A nanobody against a DUF5615 domain-containing protein

The target is a DUF5615 domain-containing protein from Ginsengibacter hankyongi, and the binder is a nanobody of 116 residues.

Target sequence: MIMQTFTIVIDVGVGRVIEEWLSQQGYNIIAISKVNPEMTDYDIIQMANKEDAIIITMDKDFGELVFKTHLPHKGILLLRLDDAVSEEKLSAIQNILPDYLAQIQNHFSVYQNGKLRIRNYTNE

Starting nanobody: EVQLVESGGGLVQAGGSLRLSCAASGSISGINARGWYRQAPGKQRVVVASITRRGDLFYSNSVKGRFTISRDNAKNTVYLQMNSLKPEDTAVYYCWLTLGAPKLYWGQGTQVTVSS

Co-folded model of the target and the binder:
Amino acid sequence: MIMQTFTIVIDVGVGRVIEEWLSQQGYNIIAISKVNPEMTDYDIIQMANKEDAIIITMDKDFGELVFKTHLPHKGILLLRLDDAVSEEKLSAIQNILPDYLAQIQNHFSVYQNGKLRIRNYTNE
Amino acid sequence: EVQLVESGGGLVQAGGSLRLSCAASGSISGINARGWYRQAPGKQRVVVASITRRGDLFYSNSVKGRFTISRDNAKNTVYLQMNSLKPEDTAVYYCWLTLGAPKLYWGQGTQVTVSS
Repeated sequence: MIMQTFTIVIDVGVGRVIEEWLSQQGYNIIAISKVNPEMTDYDIIQMANKEDAIIITMDKDFGELVFKTHLPHKGILLLRLDDAVSEEKLSAIQNILPDYLAQIQNHFSVYQNGKLRIRNYTNE
Repeated sequence: EVQLVESGGGLVQAGGSLRLSCAASGSISGINARGWYRQAPGKQRVVVASITRRGDLFYSNSVKGRFTISRDNAKNTVYLQMNSLKPEDTAVYYCWLTLGAPKLYWGQGTQVTVSS
């Protein structure tokens, strides 16, 4: 029997409310704002791969990097929440992660307009 | 502790069907989602089907319309009905579940081999 506890890398701009909630739920979190807020998206992906971690971000540039360069990753959740306040961001995470965490792993996923779209980035 | 036991794998000709089962036992109160991975030789493990606590379904594009996930909550069992099987469905299939404190559990797997 294999057990895995999910590690989540939280990009700058996602917010402390989400970081604190995830920590309270028992996720293993790595907050880029605390590690090195100047890390490039490439470096964040490499660190997340080393930690076997899913990345949560609001930065659309992750999509461009991943799709243009075909960089391997362990899962990226892009929150496209225009003008969202912290409570809206938290609500989105609370609606997604408990139910979709395993499906987000190893996929590029986008949450926008109340919908989660899980993309087949790699050949399946 | 959590125990997951897969069964139902085997050898089948292309176009055939198999039904996989996965019984869960132990400390399994609070399941958020359950489903199936598969891993073909030389490829990464991918989710093929899942069902959330609320009944929301996910299927990968490669199996949509051919595979059906279902559950029996009284038996803590999830099933994968696999129809119209193709050689590219050949893989080890693992059942998995997630619990409230974001832990993923998965079993030892069952081999599915689809011959042409």

Numbering is sequential along each chain, not by an antibody scheme. The site joins the target's N-terminal strand, around I2 to F6, to a helical surface from P98 to Q103. The nanobody's CDR3 and the framework beyond it pair with the strand, while CDR1 and CDR2 meet the helix. All structures and outcomes here are computed, and none is confirmed by experiment. Each variant is compared with the template, the best design so far. Edited residues are always the binder's, and the partners they touch are the target's.

The first variant, W96V/A101L/K103N/Y105F, alters CDR3. W96 rests on target A102 and Y105 on M3, while K103 grazes the strand and A101 has no steady partner. Once these edits are made, the predicted grip is far looser. No reliable pose emerges, so the contacts cannot explain the loss. The starting design remains the template.

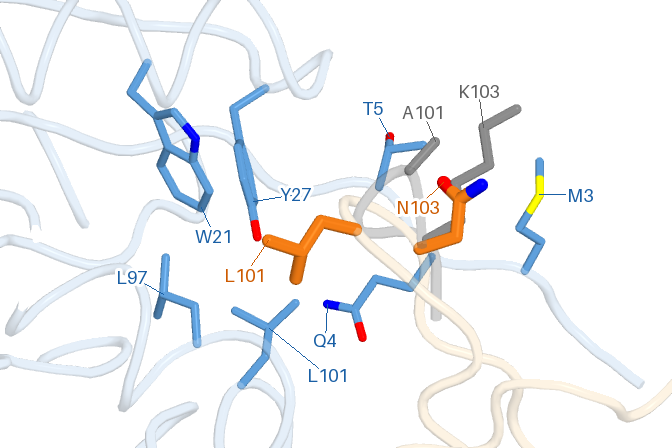
A101L and K103N near target M3, Q4, T5 and Y27, with old side chains gray, new ones orange and target residues blue. Dashes in these pictures mark polar contacts in a single prediction; the discussion ignores those that don't recur across predictions.

Y59W/Y105F changes a CDR2 tyrosine with no steady partner and the CDR3 tyrosine on M3. The computed result is a gain in binding. W59 makes a backbone hydrogen bond with target T122 and lies against T122 and E124, while F105 covers M1 as well as M3. The larger indole may help secure the target's C-terminal end, though the two edits cannot be separated. This variant becomes the template.

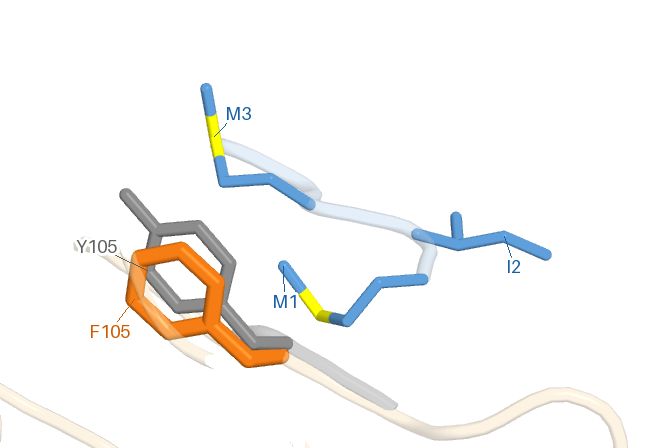
Y105F beside target M1, I2 and M3.

In N32S/F58P/P102K, N32 hydrogen-bonds to the backbone of target P98, F58 touches Y100 and N123, and P102 lies on G26 and Y27. If these edits go ahead, the template is expected to be much the better binder. S32 keeps its contacts and K102 adds hydrogen bonds, but P58 loses N123. Proline lacks a backbone NH and may distort the CDR2 strand.

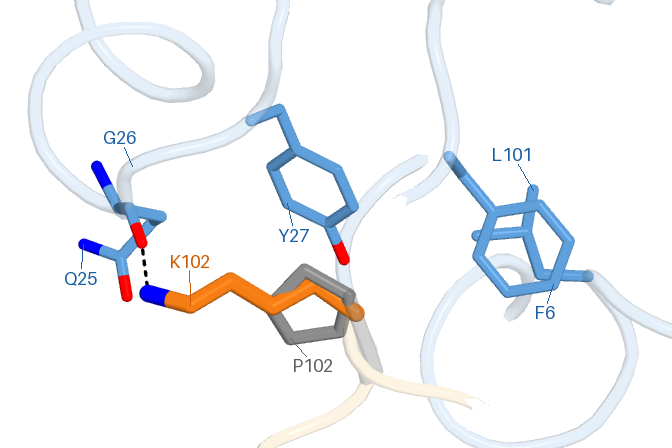
P102K near target F6, Q25, G26 and Y27.

T98S/L104M/F105H replaces a threonine that skims the helix, a leucine that pairs with target Q4 and touches F6, and the phenylalanine on M1 and M3. Applied to this binder, it is predicted to be highly detrimental. The complex has no dependable pose. A more flexible chain and a more polar ring may suit the strand's nonpolar side chains poorly.

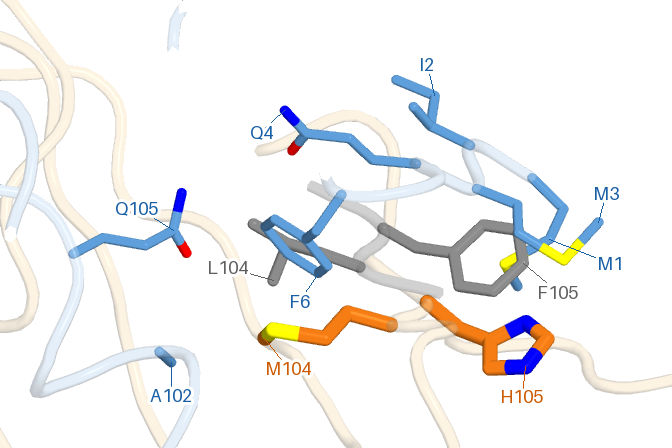
L104M and F105H along target M1, M3, Q4 and F6.

N32H/S50T/A101L edits two residues that touch target P98, along with S50, which hydrogen-bonds to Q103. With these in place, the modelled hold is much weaker. H32 bonds to D99 and the new leucine reaches W21, Y27 and L97, but the hydrogen bonds to P98 and Q103 disappear. Added nonpolar contact seems not to repay them.

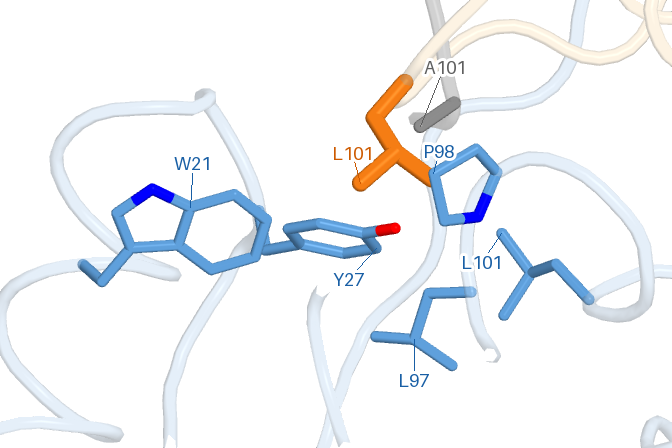
A101L among target W21, Y27, L97 and P98.

In L57D/W96F, L57 pairs with target E124 through the backbone, and W96 spans A102 and Q103. The prediction is a loss relative to the template. D57 keeps the backbone bond but brings a negative charge near a glutamate, and the smaller F96 no longer reaches Q103. Either could be responsible.

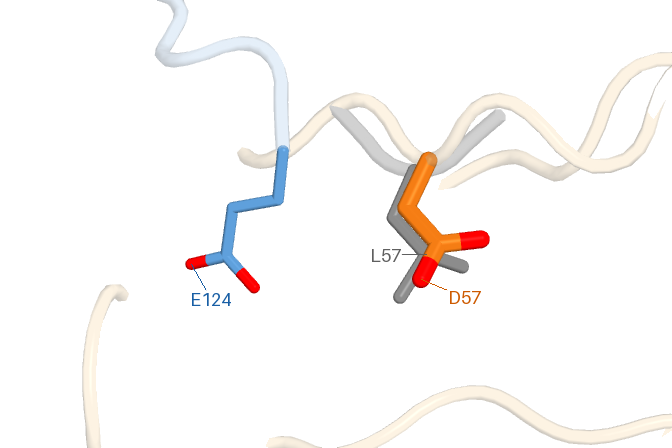
L57D beside target E124.

N32R/R53S/T98N/P102N changes the asparagine bonded to target P98, an arginine salt-bridged to D99, the threonine skimming the helix and the proline on G26 and Y27. The template is predicted to be outperformed. S53 leaves the interface, but R32 takes over the salt bridge. N98 bonds to the backbone of P98, and N102 to the backbones of F6 and G26. Amide side chains suit exposed backbone groups, which plausibly contributes. All four edits enter the template.

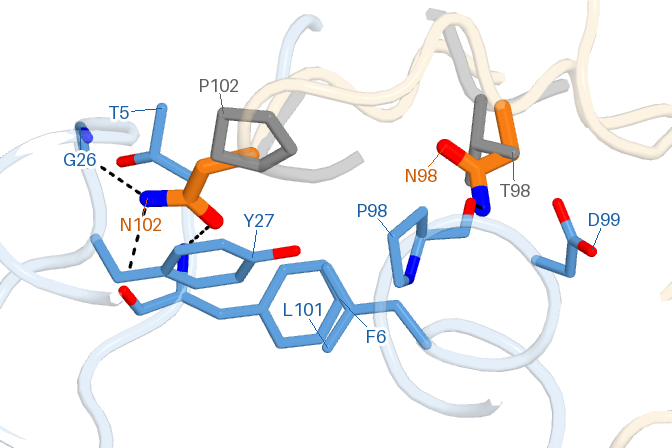
P102N and T98N near target F6, G26, Y27 and P98.

L57F/W96N/N98I/L104A alters the leucine paired with target E124, the tryptophan on A102 and Q103, the asparagine bonded to P98 and the leucine on Q4, F6 and A102. The set is predicted to be detrimental to binding. Backbone pairing survives at both ends, but N96 only brushes A102, I98 loses the hydrogen bond and A104 packs against F6 alone. Thinner side-chain contact is a likely cost.

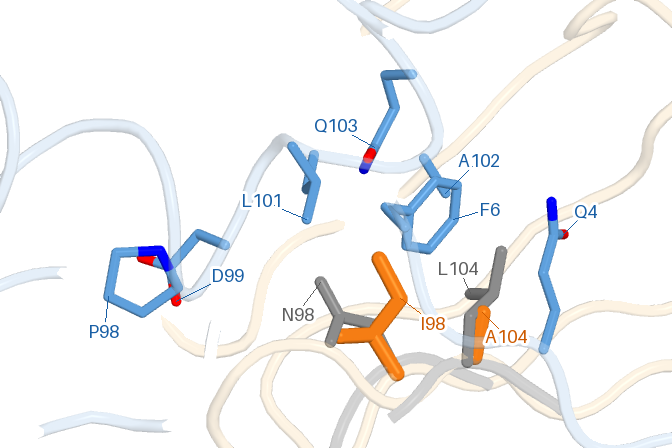
L104A and N98I near target Q4, F6, P98 and A102.

In A33S/F105Y, A33 lies at the fringe of target D99 and Q103, and F105 covers M1 and M3. Once both edits are made, the expected grip is about as tight as before. S33 gains a hydrogen bond to the backbone of D99, and Y105 keeps both methionines, suggesting that either ring serves. The template is unchanged.

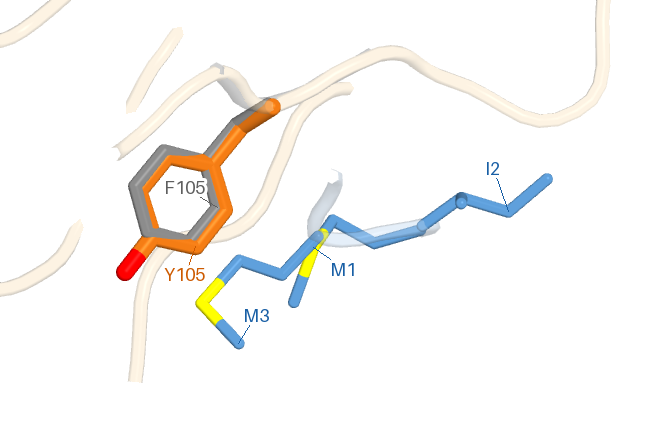
F105Y beside target M1, I2 and M3.

W59T/W96F/K103L/L104F replaces the tryptophan on target T122 and E124, the tryptophan on A102 and Q103, a lysine grazing Q4 and the leucine on Q4, F6 and A102. The computed result is a large loss. F96 gives up Q103, F104 stops packing on Q4 and L103 finds no partner. T59 bonds to N120 instead of T122, and binder V47 and L57 lose their bonds to Y121 and E124. The C-terminal segment appears to come loose.

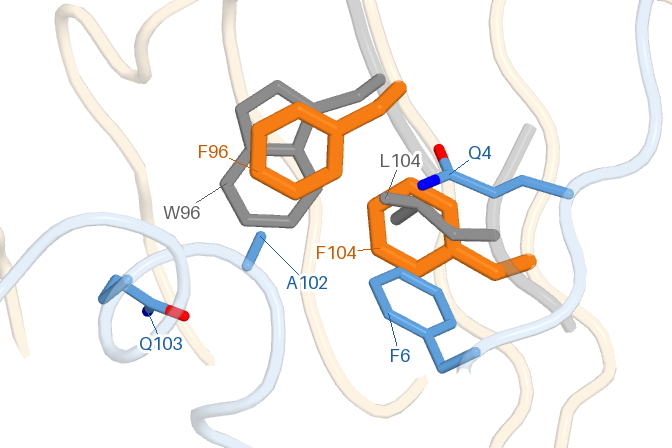
L104F and W96F near target Q4, F6, A102 and Q103.

In R32E/T52A/L57I, R32 holds the salt bridge to target D99, T52 touches Y100 and L57 pairs with E124. If these go ahead, the template is expected to bind far better. The nanobody adopts a different pose, with E32 at S23, A52 at Q24 and I57 unengaged. Repulsion between E32 and D99 may disfavor the original pose.

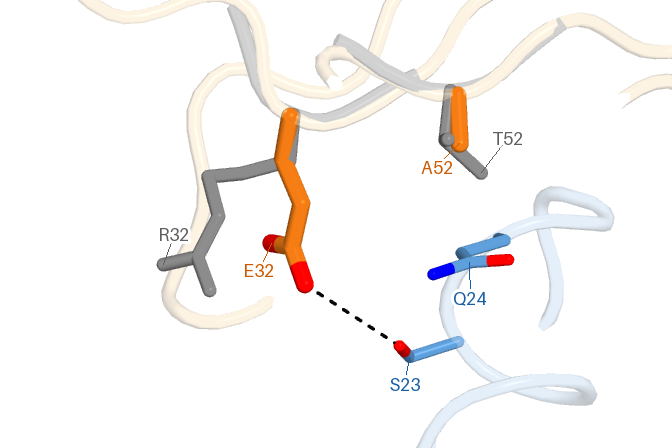
R32E and T52A near target S23 and Q24, with the old binder laid onto the new pose.

G55M/N102T changes a glycine at the edge of target E124 and the asparagine bonded to F6 and G26. It is predicted to harm binding. M55 gains nothing, and T102 still touches G26 and Y27 but makes neither hydrogen bond, perhaps because its hydroxyl has less reach than the amide.

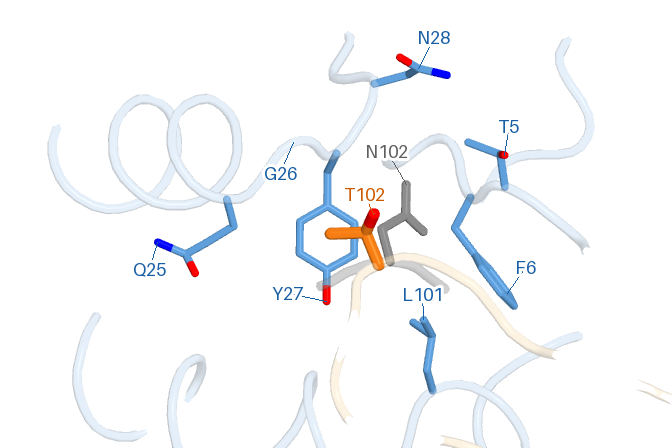
N102T near target F6, Q25, G26 and Y27.

A33H/F105M edits the alanine bordering target D99 and Q103 and the ring on M1 and M3. The modelled grip becomes far looser. M105 keeps both partners. H33 engages D99, Y100 and Q103, but binder T52 and D56 lose Y100 and W59 loses E124, so the histidine may be crowding CDR2 aside.

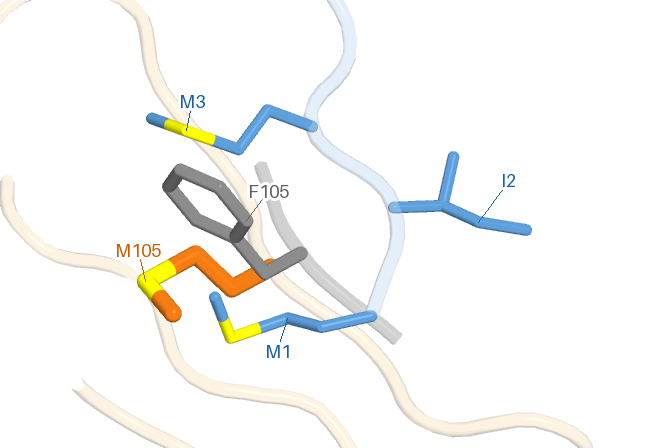
F105M beside target M1, I2 and M3.

In S50N/D56H/W59Y/N102L, the old residues all make hydrogen bonds, to target Q103, Y100, T122, and F6 and G26, respectively. The prediction is a large loss relative to the template. No pose can be trusted, so the cause is uncertain, although leucine cannot make the amide's bonds.

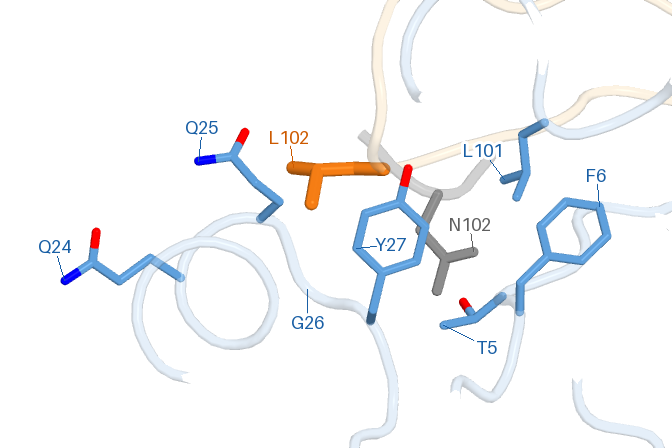
N102L near target F6, G26 and Y27.

S50T/N98D/N102V/L104I replaces the hydrogen-bond partners of target Q103, P98 and G26, and the leucine on F6. The template is expected to remain much the stronger binder. Again no clear pose forms. Aspartate and valine cannot donate side-chain hydrogen bonds to backbone carbonyls, which may matter.

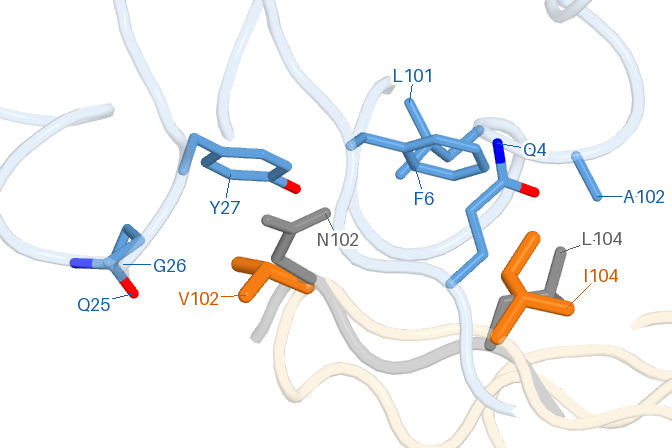
N102V and L104I near target Q4, F6, G26 and A102.

S50R/L57G changes the serine on target Q103 and the leucine paired with E124. It is predicted to be strongly detrimental, and the model settles on no reliable complex. Arginine may be too large for the serine's place, and glycine may loosen the strand.

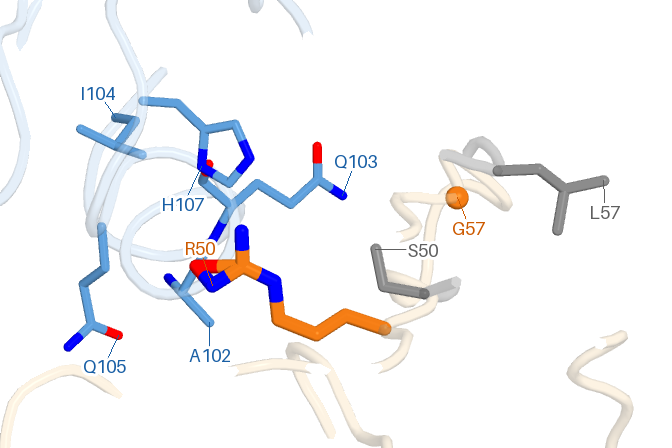
S50R and L57G, with target A102, Q103, Q105 and H107.

In F58L/A101D/F105Y, F58 touches target Y100, I118 and N123, A101 grazes Q25, and F105 covers M1 and M3. Once these edits are made, the predicted grip is far tighter. L58 trades Y100 for Q103 and Y121, D101 has no steady partner, and Y105 keeps both methionines. In the binder's framework, Y37 gains hydrogen bonds to A102 and Q105, and V47 to H107, although D56 loses its bond to Y100 and N102 its bond to F6. The smaller leucine may let the framework settle closer, but no variant isolates it. This becomes the template.

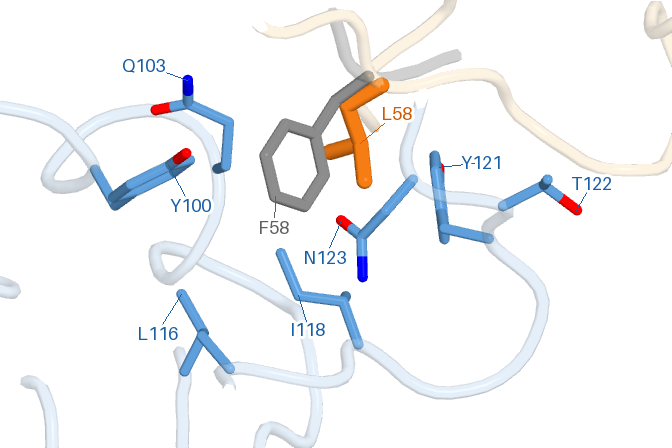
F58L among target Y100, Q103, I118, Y121 and N123.

That variant is the best overall. It carries N32R/R53S/F58L/Y59W/T98N/A101D/P102N, has a confidently modelled interface, and is predicted to bind far better than the starting design.

Final nanobody: EVQLVESGGGLVQAGGSLRLSCAASGSISGIRARGWYRQAPGKQRVVVASITSRGDLLWSNSVKGRFTISRDNAKNTVYLQMNSLKPEDTAVYYCWLNLGDNKLYWGQGTQVTVSS

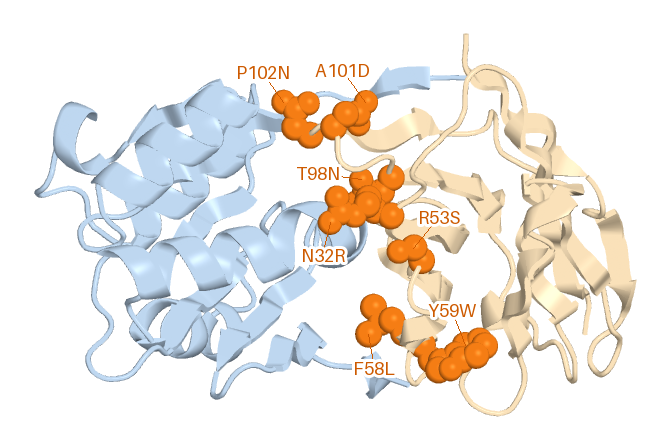
The final complex, with the target pale blue, the binder pale orange and side chains that differ from the start as orange spheres.

The predictions favor a binder that pairs backbone with both ends of the target and fills the helical surface between them. At the N-terminal strand, they favor binder L104 against F6, an aromatic ring at 105 over M1 and M3, W106 on I2, and an amide at 102 by G26. At the helix, they favor positive charge near target D99 from binder R32 and R54, a hydrogen-bond donor at 98, tryptophan at 96 over A102, and a small serine at 50 against Q103. At the C-terminal end, they favor binder L57, L58 and W59 along target Y121 to E124, supported by framework V47 and N61.

Every variant that replaces binder S50, L57, W96 or L104 is predicted to bind less well, though always alongside other edits. With the same caution, the predictions disfavor negative charge at binder position 32, bulk at 33, proline at 58 and the loss of the amides at 98 and 102.